The target is a lipocalin from Rhipicephalus ticks.

Target sequence: MAGMFRITVLALIFTAARKFCNAAEVEAQETSKPNVFKEFWTNYTKVWTIWTTDDYYDCQWEAPANVSESGLQIATHFLYYNISYTWHRYWIFDKNNTLTSVEEPIGVYKRHLVYQNTSCAVLKVELWWFVNASGNNEEEPNDKDERTTTKPDEDGFESRCVASDREGKCLCNSRPHYKVLANDSATEDDLTDCIYAYNETRGRLFKSVKVYKPECKNTQRKYQLVRSH

Starting nanobody binder (both chains are numbered sequentially): QVQLVESGGGLVQAGGSLRLSCAASGSGYRIIFMGWYRQAPGKQRELVAVIDLEGDPVYADSVEGRSTISSDNAKNTVYLQLSSLKPEDTAVYYCNAVAIHRRHHMGLFAYWGQGTQVTVSS

Computed backbone of the complex, before any changes:
């Protein structure tokens, strides 16, 4: 009985130095079924963000391009001031029916399909951002002074951190957010089931903003800005 | 929060040139776009130029052909070179930055500098 206590104390000492990054997540079981986003983006050729708990993007819409077996490019369009923005981002059909962006300087975006029907869908969206294992990001110019711990936020969300491909850095998730997407042809009556699923999934802890109005379809800005990855 | 510090404004004669600088600092954000807007007395703030830090610039018609926006991403600094200056270029020039907050995932945030006066005399 006494020998068990001695081993436990030594184990605690050794684990304290490495608690910041967890081991890589357990891999999902591979299947022969296609990723759900491959079929989704084959069927949806122009979608509007109607409701969101996260980003304020006036008149946000997305269209797929270059759909392949391993991924696709998505063009995301939105308005900011008197500029129309277009972002091209490549996404990978990842394990566990996840749509995962290619790595960007900030980190990795992930999307999960919560609900869909023929007119609309609900997505869960996440950012997994790079964090220094030491709690200090002197290697990235835009990350100074940010706390890198996994402290809970105001609503009790606790970020999780896993090892990343970058030496000395973890990937840590932010609070997940949700979106209602609608096919370009959908009417408000077509969105009832998606809005219900969206409200059930986001709960009452998130703000929700309607970022689509009918005038979005006829709105143009004089100036255009395009970002490609 | 992102803080923006402009410099390089001042008095210049018509036909002259100026170089404006805007340095961004802060933590927890990734800056996506930086640019310049201007406001003359009694007028609304208007676009001058904007640059995606990984992409191409965009210029307002009023300055196209006589302005160049550029960035030094290592310093989070953007520059606006104005040439062939006219009295109608007299305004307060404001730096703008649009950023993503990494930790909170709160979407795009706009930040503004205090402004720098450019005065073009005839």
């Amino acid at each position: 009985m006494a020998g068990m206590f001695r081993i436990t104390v030594l184990a605690l000492i050794f684990t304290a130095a490495r608690k910041f990054c967890n081991a890589a997540e357990v891999e999902a079981q591979e299947t022969s079924k296609p990723n759900v986003f491959k079929e989704f983006w084959t069927n949806y050729t122009k979608v509007w963000t109607i409701w969101t708990t996260d980003d304020y993007y006036d008149c946000q819409w997305e269209a797929p391009a270059n759909v392949s077996e391993s991924g696709l490019q998505i063009a995301t369009h939105f308005l900011y001031y008197n500029i129309s923005y277009t972002w091209h981002r490549y996404w990978i059909f990842d394990k566990n029916n996840t749509l995962t962006s290619v790595e960007e300087p900030i980190g990795v975006y992930k999307r999960h399909l919560v609900y869909q029907n023929t007119s609309c869908a609900v997505l869960k969206v996440e950012l997994w951002w790079f964090v220094n294992a030491s709690g200090n990001n002197e290697e990235e110019p835009n990350d100074k002074d940010e706390r890198t711990t996994t402290k809970p936020d105001e609503d009790g969300f606790e970020s999780r951190c896993v090892a990343s491909d970058r030496e000395g850095k973890c990937l840590c998730n932010s609070r997940p957010h949700y979106k209602v997407l609608a096919n370009d042809s959908a009417t408000e009556d077509d969105l009832t089931d998606c809005i219900y699923a969206y409200n059930e999934t986001r709960g009452r802890l998130f703000k929700s903003v309607k970022v689509y109005k009918p005038e979005c379809k006829n709105t143009q800005r004089k100036y255009q800005l395009v970002r490609s990855h | 929060q992102v803080q923006l510090v402009e410099s390089g404004g001042g008095l210049v004669q018509a036909g002259g040139s100026l170089r404006l600088s805007c340095a961004a600092s802060g933590s927890g954000y990734r800056i996506i776009f930086m640019g310049w807007y201007r406001q003359a007395p009694g007028k609304q703030r208007e676009l001058v130029a904007v640059i995606d830090l990984e992409g191409d610039p965009v210029y307002a018609d009023s300055v196209e052909g006589r302005s160049t926006i550029s960035s030094d991403n290592a310093k989070n600094t953007v520059y606006l070179q104005l040439s062939s200056l006219k009295p109608e270029d007299t305004a307060v020039y404001y730096c703008n930055a649009v950023a993503i907050h990494r930790r909170h995932h709160m979407g795009l945030f706009a930040y503004w500098g205090q402004g720098t006066q450019v005065t073009v005399s005839s």

Every structure and outcome here is a computer prediction, and no binding was measured.

The starting binder is the first parent. Its Tyr29, in CDR1, makes no steady contact with the target. True or false: the Y29L mutant is predicted to bind about as well as the parent?

Result: True. Leu29 finds no steady partner either, which probably explains the tie. The parent stays.

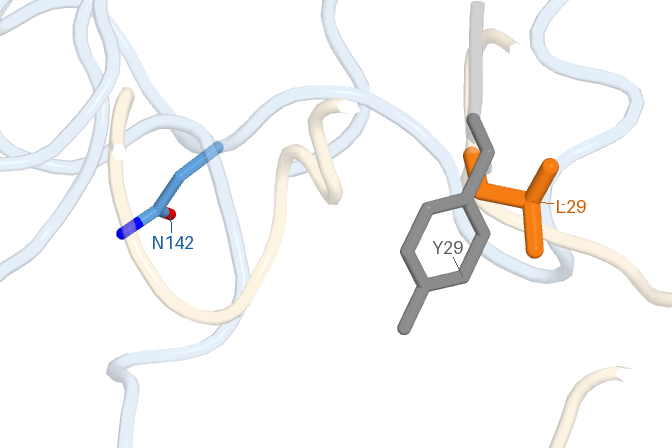
Y29L near target Asn142, with the old side chain gray, the new one orange and the target blue. Each close-up shows one of several predicted models, with close polar atoms joined by dashes; the text counts only contacts that most of the models share.

Would you keep or drop a mutant combining Y29H, D52M and I100M? Besides the unengaged Tyr29, it replaces Asp52 in CDR2, which touches target Leu225 and salt-bridges Arg227, and Ile100 in CDR3, which rests on target Ile106.

Result: Drop it; predicted binding suffers. His29 stays unengaged and Met100 adds target Tyr109, but neutral Met52 can only lie against Leu225, Val226 and Arg227. The pose shifts, and binder Arg102 loses its backbone hydrogen bond to target Trp129. The missing salt bridge may contribute, though no swap is isolated.

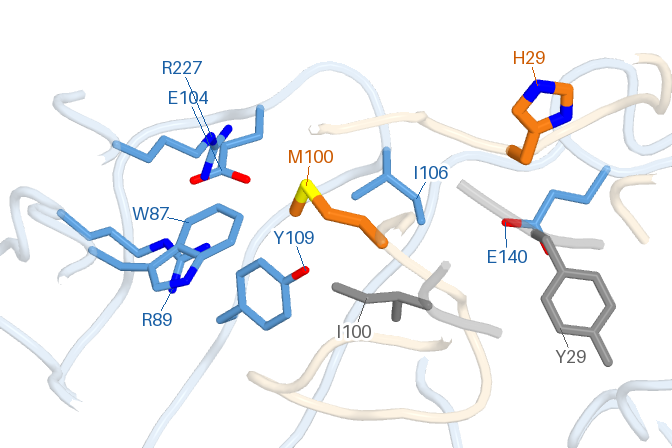
I100M and Y29H with target Trp87, Ile106, Tyr109 and Arg227.

Do Y29E and V58W together help or hurt? Tyr29 has no steady partner, while Val58 in CDR2 sits against target Tyr223 and Leu225.

Result: They hurt predicted binding badly, and are dropped. Neither new residue holds a steady contact, and the binder shifts, losing its Asp52 salt bridge and the backbone hydrogen bond from Asp61 to target Tyr223. Tryptophan may be too bulky for valine's place, though the added charge at 29 could matter too.

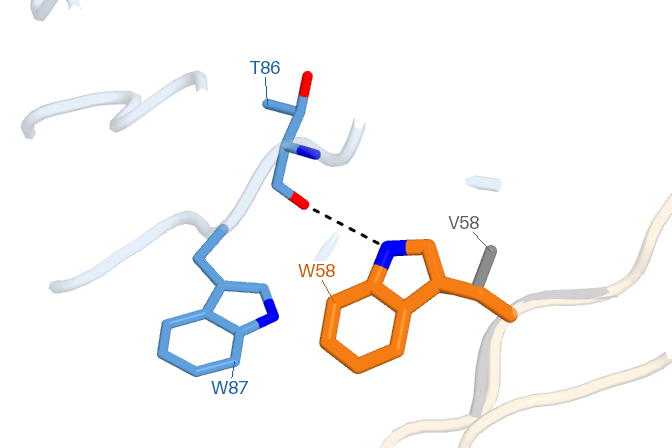
V58W with target Thr86 and Trp87, the old binder laid onto the new pose.

How would you describe the impact of G107R? Gly107, in CDR3, hydrogen-bonds through its backbone to target Asp54.

Result: Negligible, by prediction. Arg107 gives up that bond and leans on target Tyr56, apparently an even trade. The parent stays.

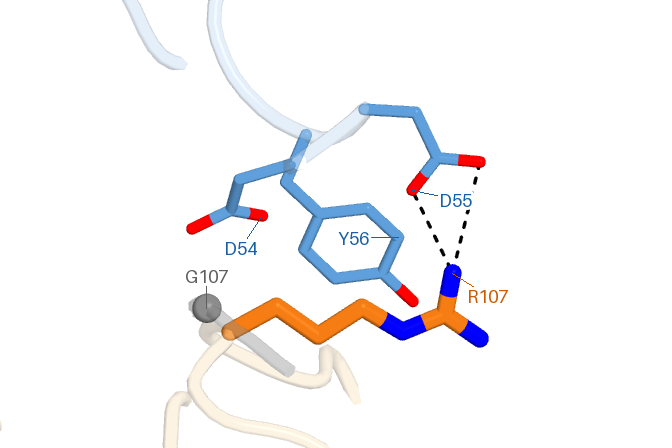
G107R with target Asp54, Asp55 and Tyr56.

Is binding tighter, looser or the same with L53D, R103G and H105S? Leu53 in CDR2 has no steady partner. In CDR3, Arg103 lies on target Trp129 and His105 hydrogen-bonds to target Asp54.

Result: Tighter in the model, so this mutant becomes the parent. Asp53 forms a salt bridge to target Arg227 as Asp52 loses its own, and binder Glu54 bonds to the backbone of target His229. Gly103 only brushes target Ser174 and His177, while Ser105 makes a backbone hydrogen bond with Asp54 and touches Val125. A better-placed acid or a less crowded CDR3 could explain the gain.

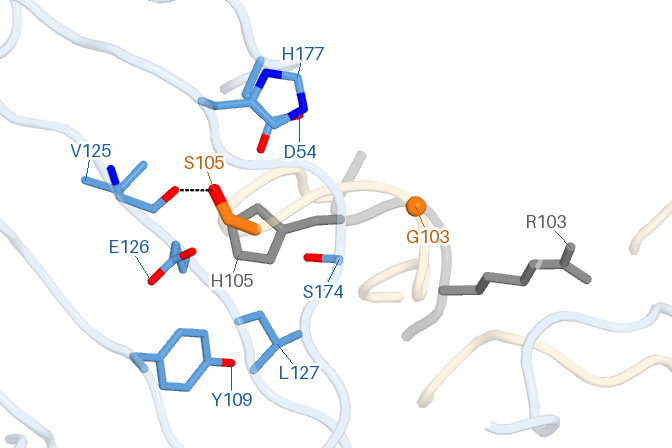
H105S and R103G with target Asp54, Val125, Ser174 and His177.

True or false: adding Y29L and V98L leaves predicted binding about equal to the parent's? Tyr29 is still unengaged, and Val98 in CDR3 touches target Tyr80.

Result: False; the mutant is predicted to bind better and becomes the parent. Leu98 reaches target Phe78 and Tyr85 as well as Tyr80, and binder Ala110 gains a backbone hydrogen bond to target Tyr57. Leu29 remains unengaged and made no difference alone earlier, so the likelier cause is leucine filling the space among those aromatic rings.

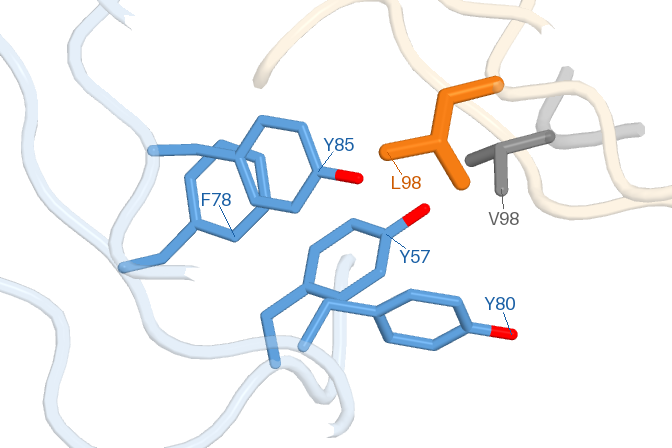
V98L with target Tyr57, Phe78, Tyr80 and Tyr85.

Would you keep or drop G28L with I32D, both in CDR1? Gly28 grazes target Trp129 and Glu139, and Ile32 lies against target Trp87 and Arg227.

Result: Drop them; predicted binding falls sharply. Leu28 meets target Glu138, and Asp32 salt-bridges Arg227 but leaves Trp87. The pose shifts and binder Ala110 loses its bond to target Tyr57. The new charge pair may be poor payment for uncovering the tryptophan, although losing glycine's flexibility could also be costly.

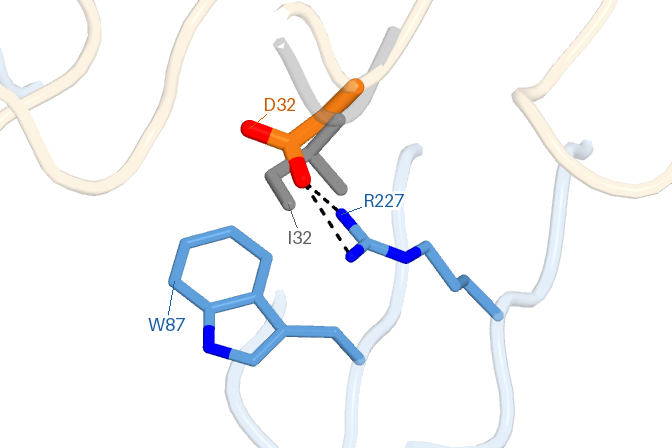
I32D with target Trp87 and Arg227.

Do Y59W, L98F and L108W help or hurt? Tyr59 in CDR2 skims target Tyr223. In CDR3, Leu98 contacts target Phe78, Tyr80 and Tyr85, and Leu108 contacts Phe78 and Trp87.

Result: They hurt predicted binding, and the parent stays. Trp59 still only skims Tyr223, while Phe98 and Trp108 keep the old partners and add target Tyr57. However, framework residues Leu47 and Asp61 lose their packing on target Asn82 and Tyr223, respectively. The larger rings may overfill the aromatic patch and prop the framework away.

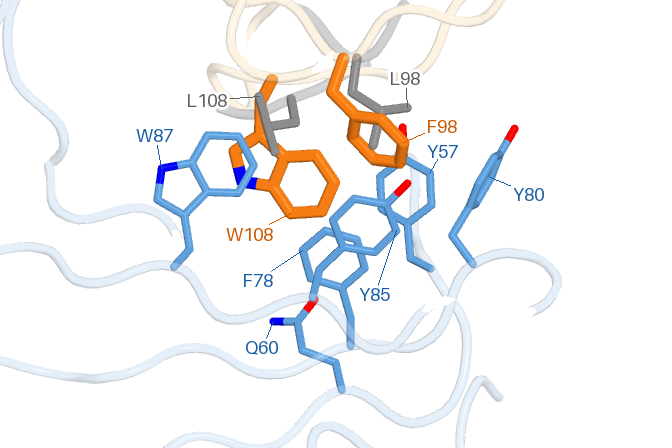
L108W and L98F with target Tyr57, Phe78, Tyr80, Tyr85 and Trp87.

How would you describe the impact of H104N? His104, in CDR3, only just reaches target Asp54 and Asp55.

Result: Negligible in the model, so the parent stays. Asn104 brushes those residues plus Tyr56 and Tyr109, probably too lightly to matter. New hydrogen bonds from binder Glu54 to the backbone of target Ser228 and His229 bring no clear gain.

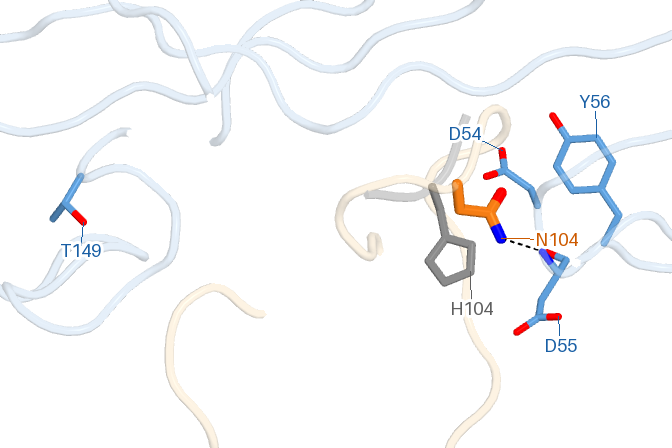
H104N with target Asp54, Asp55 and Tyr56.

Is binding tighter, looser or the same with R30G and L108I? Arg30 in CDR1 sits near the like charge of target Arg227, and Leu108 rests on target Phe78 and Trp87.

Result: About the same, by prediction, and the parent stays. Gly30 removes the like-charge pairing but hardly reaches target Ile106. Ile108 keeps Trp87, trades Phe78 for Tyr57, and makes backbone hydrogen bonds with target Asp55 and Tyr57. The swaps may each be mild, or may cancel.

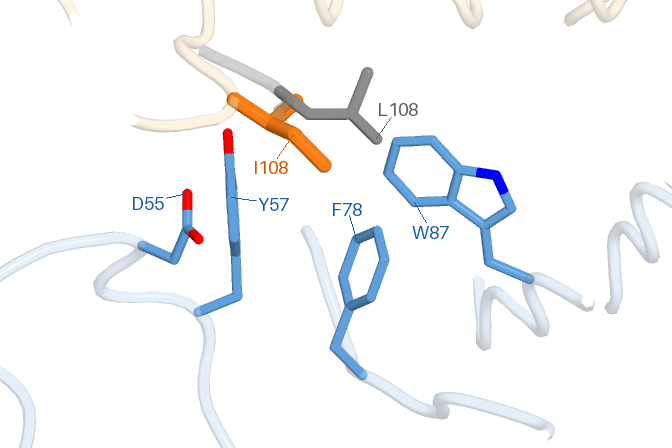
L108I with target Asp55, Tyr57, Phe78 and Trp87.

True or false: a mutant with I32T, V58I and L98M is predicted to match the parent? Ile32 touches target Trp87 and Arg227, Val58 touches Tyr223, and Leu98 touches Phe78, Tyr80 and Tyr85.

Result: False; it is predicted to bind worse and is dropped. Thr32 keeps the same partners with a smaller, more polar side chain. Ile58 trades target Tyr223 for Leu225, Met98 trades Tyr85 for Tyr57, and binder Asp61 no longer rests on Tyr223. Several small losses of fit may add up.

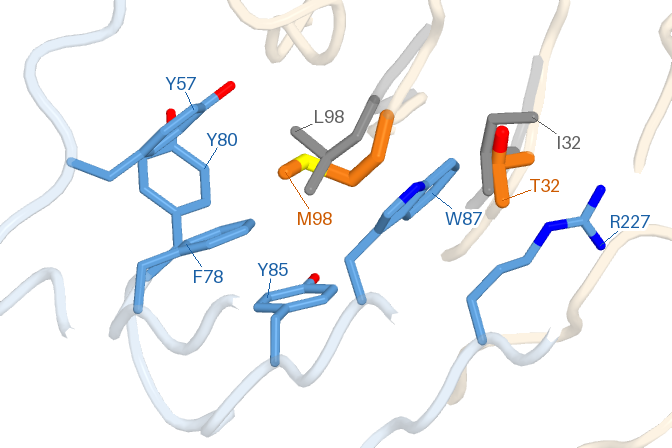
L98M and I32T with target Tyr57, Phe78, Tyr80, Tyr85, Trp87 and Arg227.

Would you keep or drop G103R, which restores the original arginine? Gly103 now makes a backbone hydrogen bond with target His177.

Result: Either way; predicted binding hardly shifts, so glycine stays. Arg103 salt-bridges target Asp145, but the His177 bond goes, as does binder Ala110's bond to target Tyr57. The tie suggests that R103G was not the main source of the earlier gain.

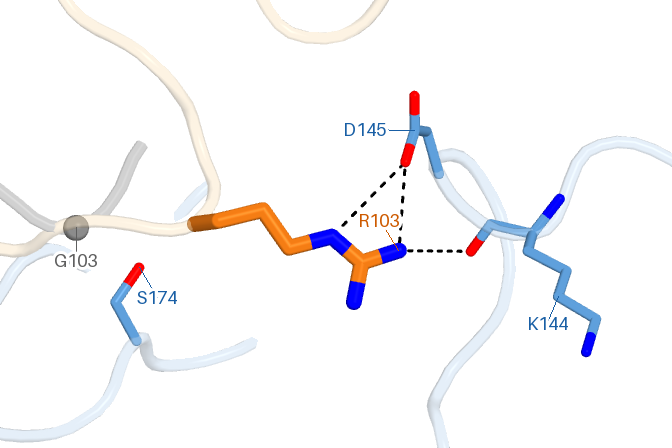
G103R with target Lys144, Asp145 and Ser174.

Does F109H help or hurt? Phe109, in CDR3, makes only glancing contact with target Tyr57.

Result: It helps predicted binding, and this mutant becomes the parent. His109 is just as loosely engaged, so its own contacts do not explain the gain. Elsewhere, binder Arg30 bonds to the backbone of target Glu104, Asp52 settles against Arg227, and Ile100 meets Glu103, hinting at an indirect effect.

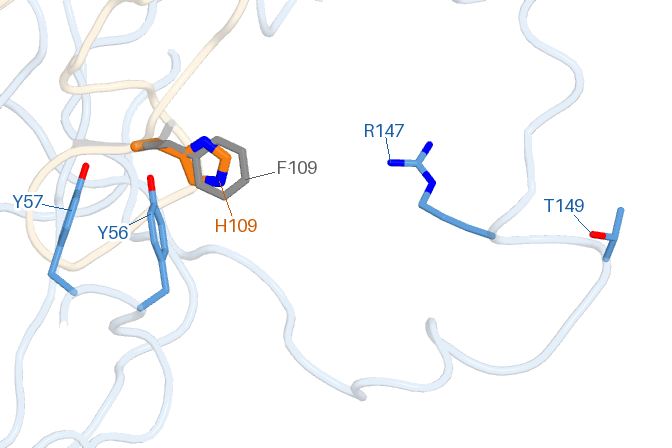
F109H with target Tyr56, Tyr57, Arg147 and Thr149.

How would you describe the impact of D56T with N96K? Asp56 in CDR2 grazes target Leu225, and Asn96 at the base of CDR3 grazes target Tyr80.

Result: Strongly negative in the model, so the parent stays. Thr56 remains marginal, while Lys96 presses on Tyr80 and hydrogen-bonds to target Tyr85. Yet binder Arg30, Leu47 and Glu54 lose hydrogen bonds to target Glu104, Asn82 and His229, respectively. A long, charged side chain may disturb the aromatic patch, though D56T could share the blame.

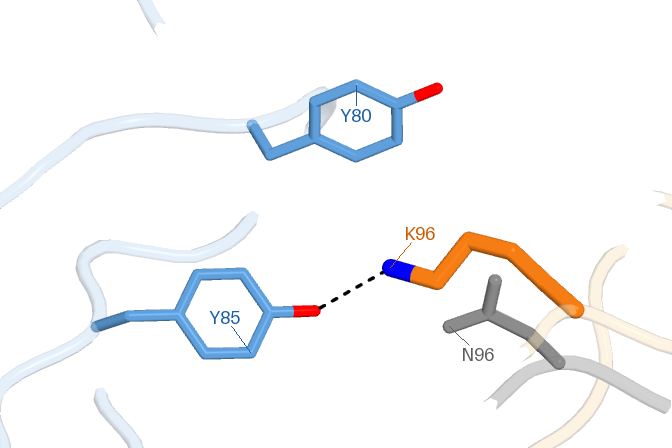
N96K with target Tyr80 and Tyr85.

Is binding tighter, looser or the same with V50I and S105N? Val50 in CDR2 lies on target Ile83 and Leu225, and Ser105 hydrogen-bonds to the backbone of target Arg175.

Result: About the same, by prediction, so neither swap is kept. Ile50 holds the same partners, while Asn105 loses the bond and only brushes target Asp54, Leu127 and Ser174. Both positions seem to tolerate these modest changes.

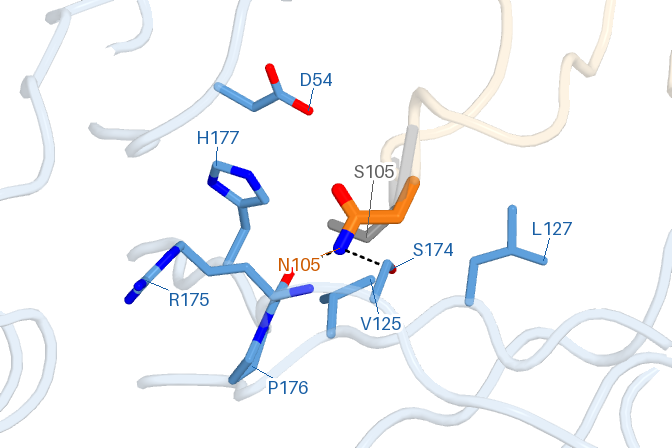
S105N with target Asp54, Leu127, Ser174 and Arg175.

The best design overall carries Y29L, L53D, V98L, R103G, H105S and F109H. It is predicted to bind far better than the starting nanobody, with a confidently modelled interface.

Final sequence: QVQLVESGGGLVQAGGSLRLSCAASGSGLRIIFMGWYRQAPGKQRELVAVIDDEGDPVYADSVEGRSTISSDNAKNTVYLQLSSLKPEDTAVYYCNALAIHRGHSMGLHAYWGQGTQVTVSS

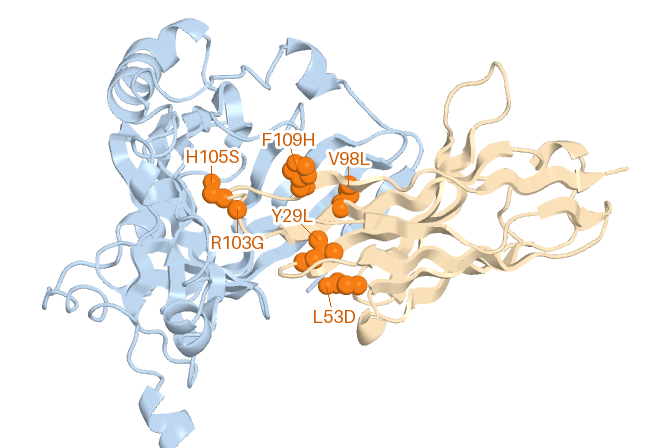
The final complex, with the target pale blue, the binder pale orange and the side chains that differ from the start as orange spheres.

The predictions favor medium-sized nonpolar side chains against the target's aromatic patch of Tyr57, Phe78, Tyr80, Tyr85 and Trp87. Binder Leu98 and Leu108 fill that role, joined by Ile32 and Ile100 on Trp87. Around them, binder Phe33 covers target Tyr85 and Trp87, while Tyr37 and Trp112 meet Tyr81.

Along target Ile83, Tyr223 and Leu225, they favor the compact hydrophobic surface of binder Leu47, Val50 and Val58, with Asp61 pairing with target Lys222. Target Arg227 appears to suit an acid in CDR2, supplied by Asp53. Histidine is preferred to phenylalanine at binder position 109, for reasons that remain unclear, while positions 103, 104 and 107 tolerate the single swaps tried.

The predictions discourage aromatic bulk at binder positions 58, 98 and 108, polar residues at 32, and lysine at 96, although each was tried only alongside other swaps. A new salt bridge or hydrogen bond seems to be worth little if it unseats the rest of the interface.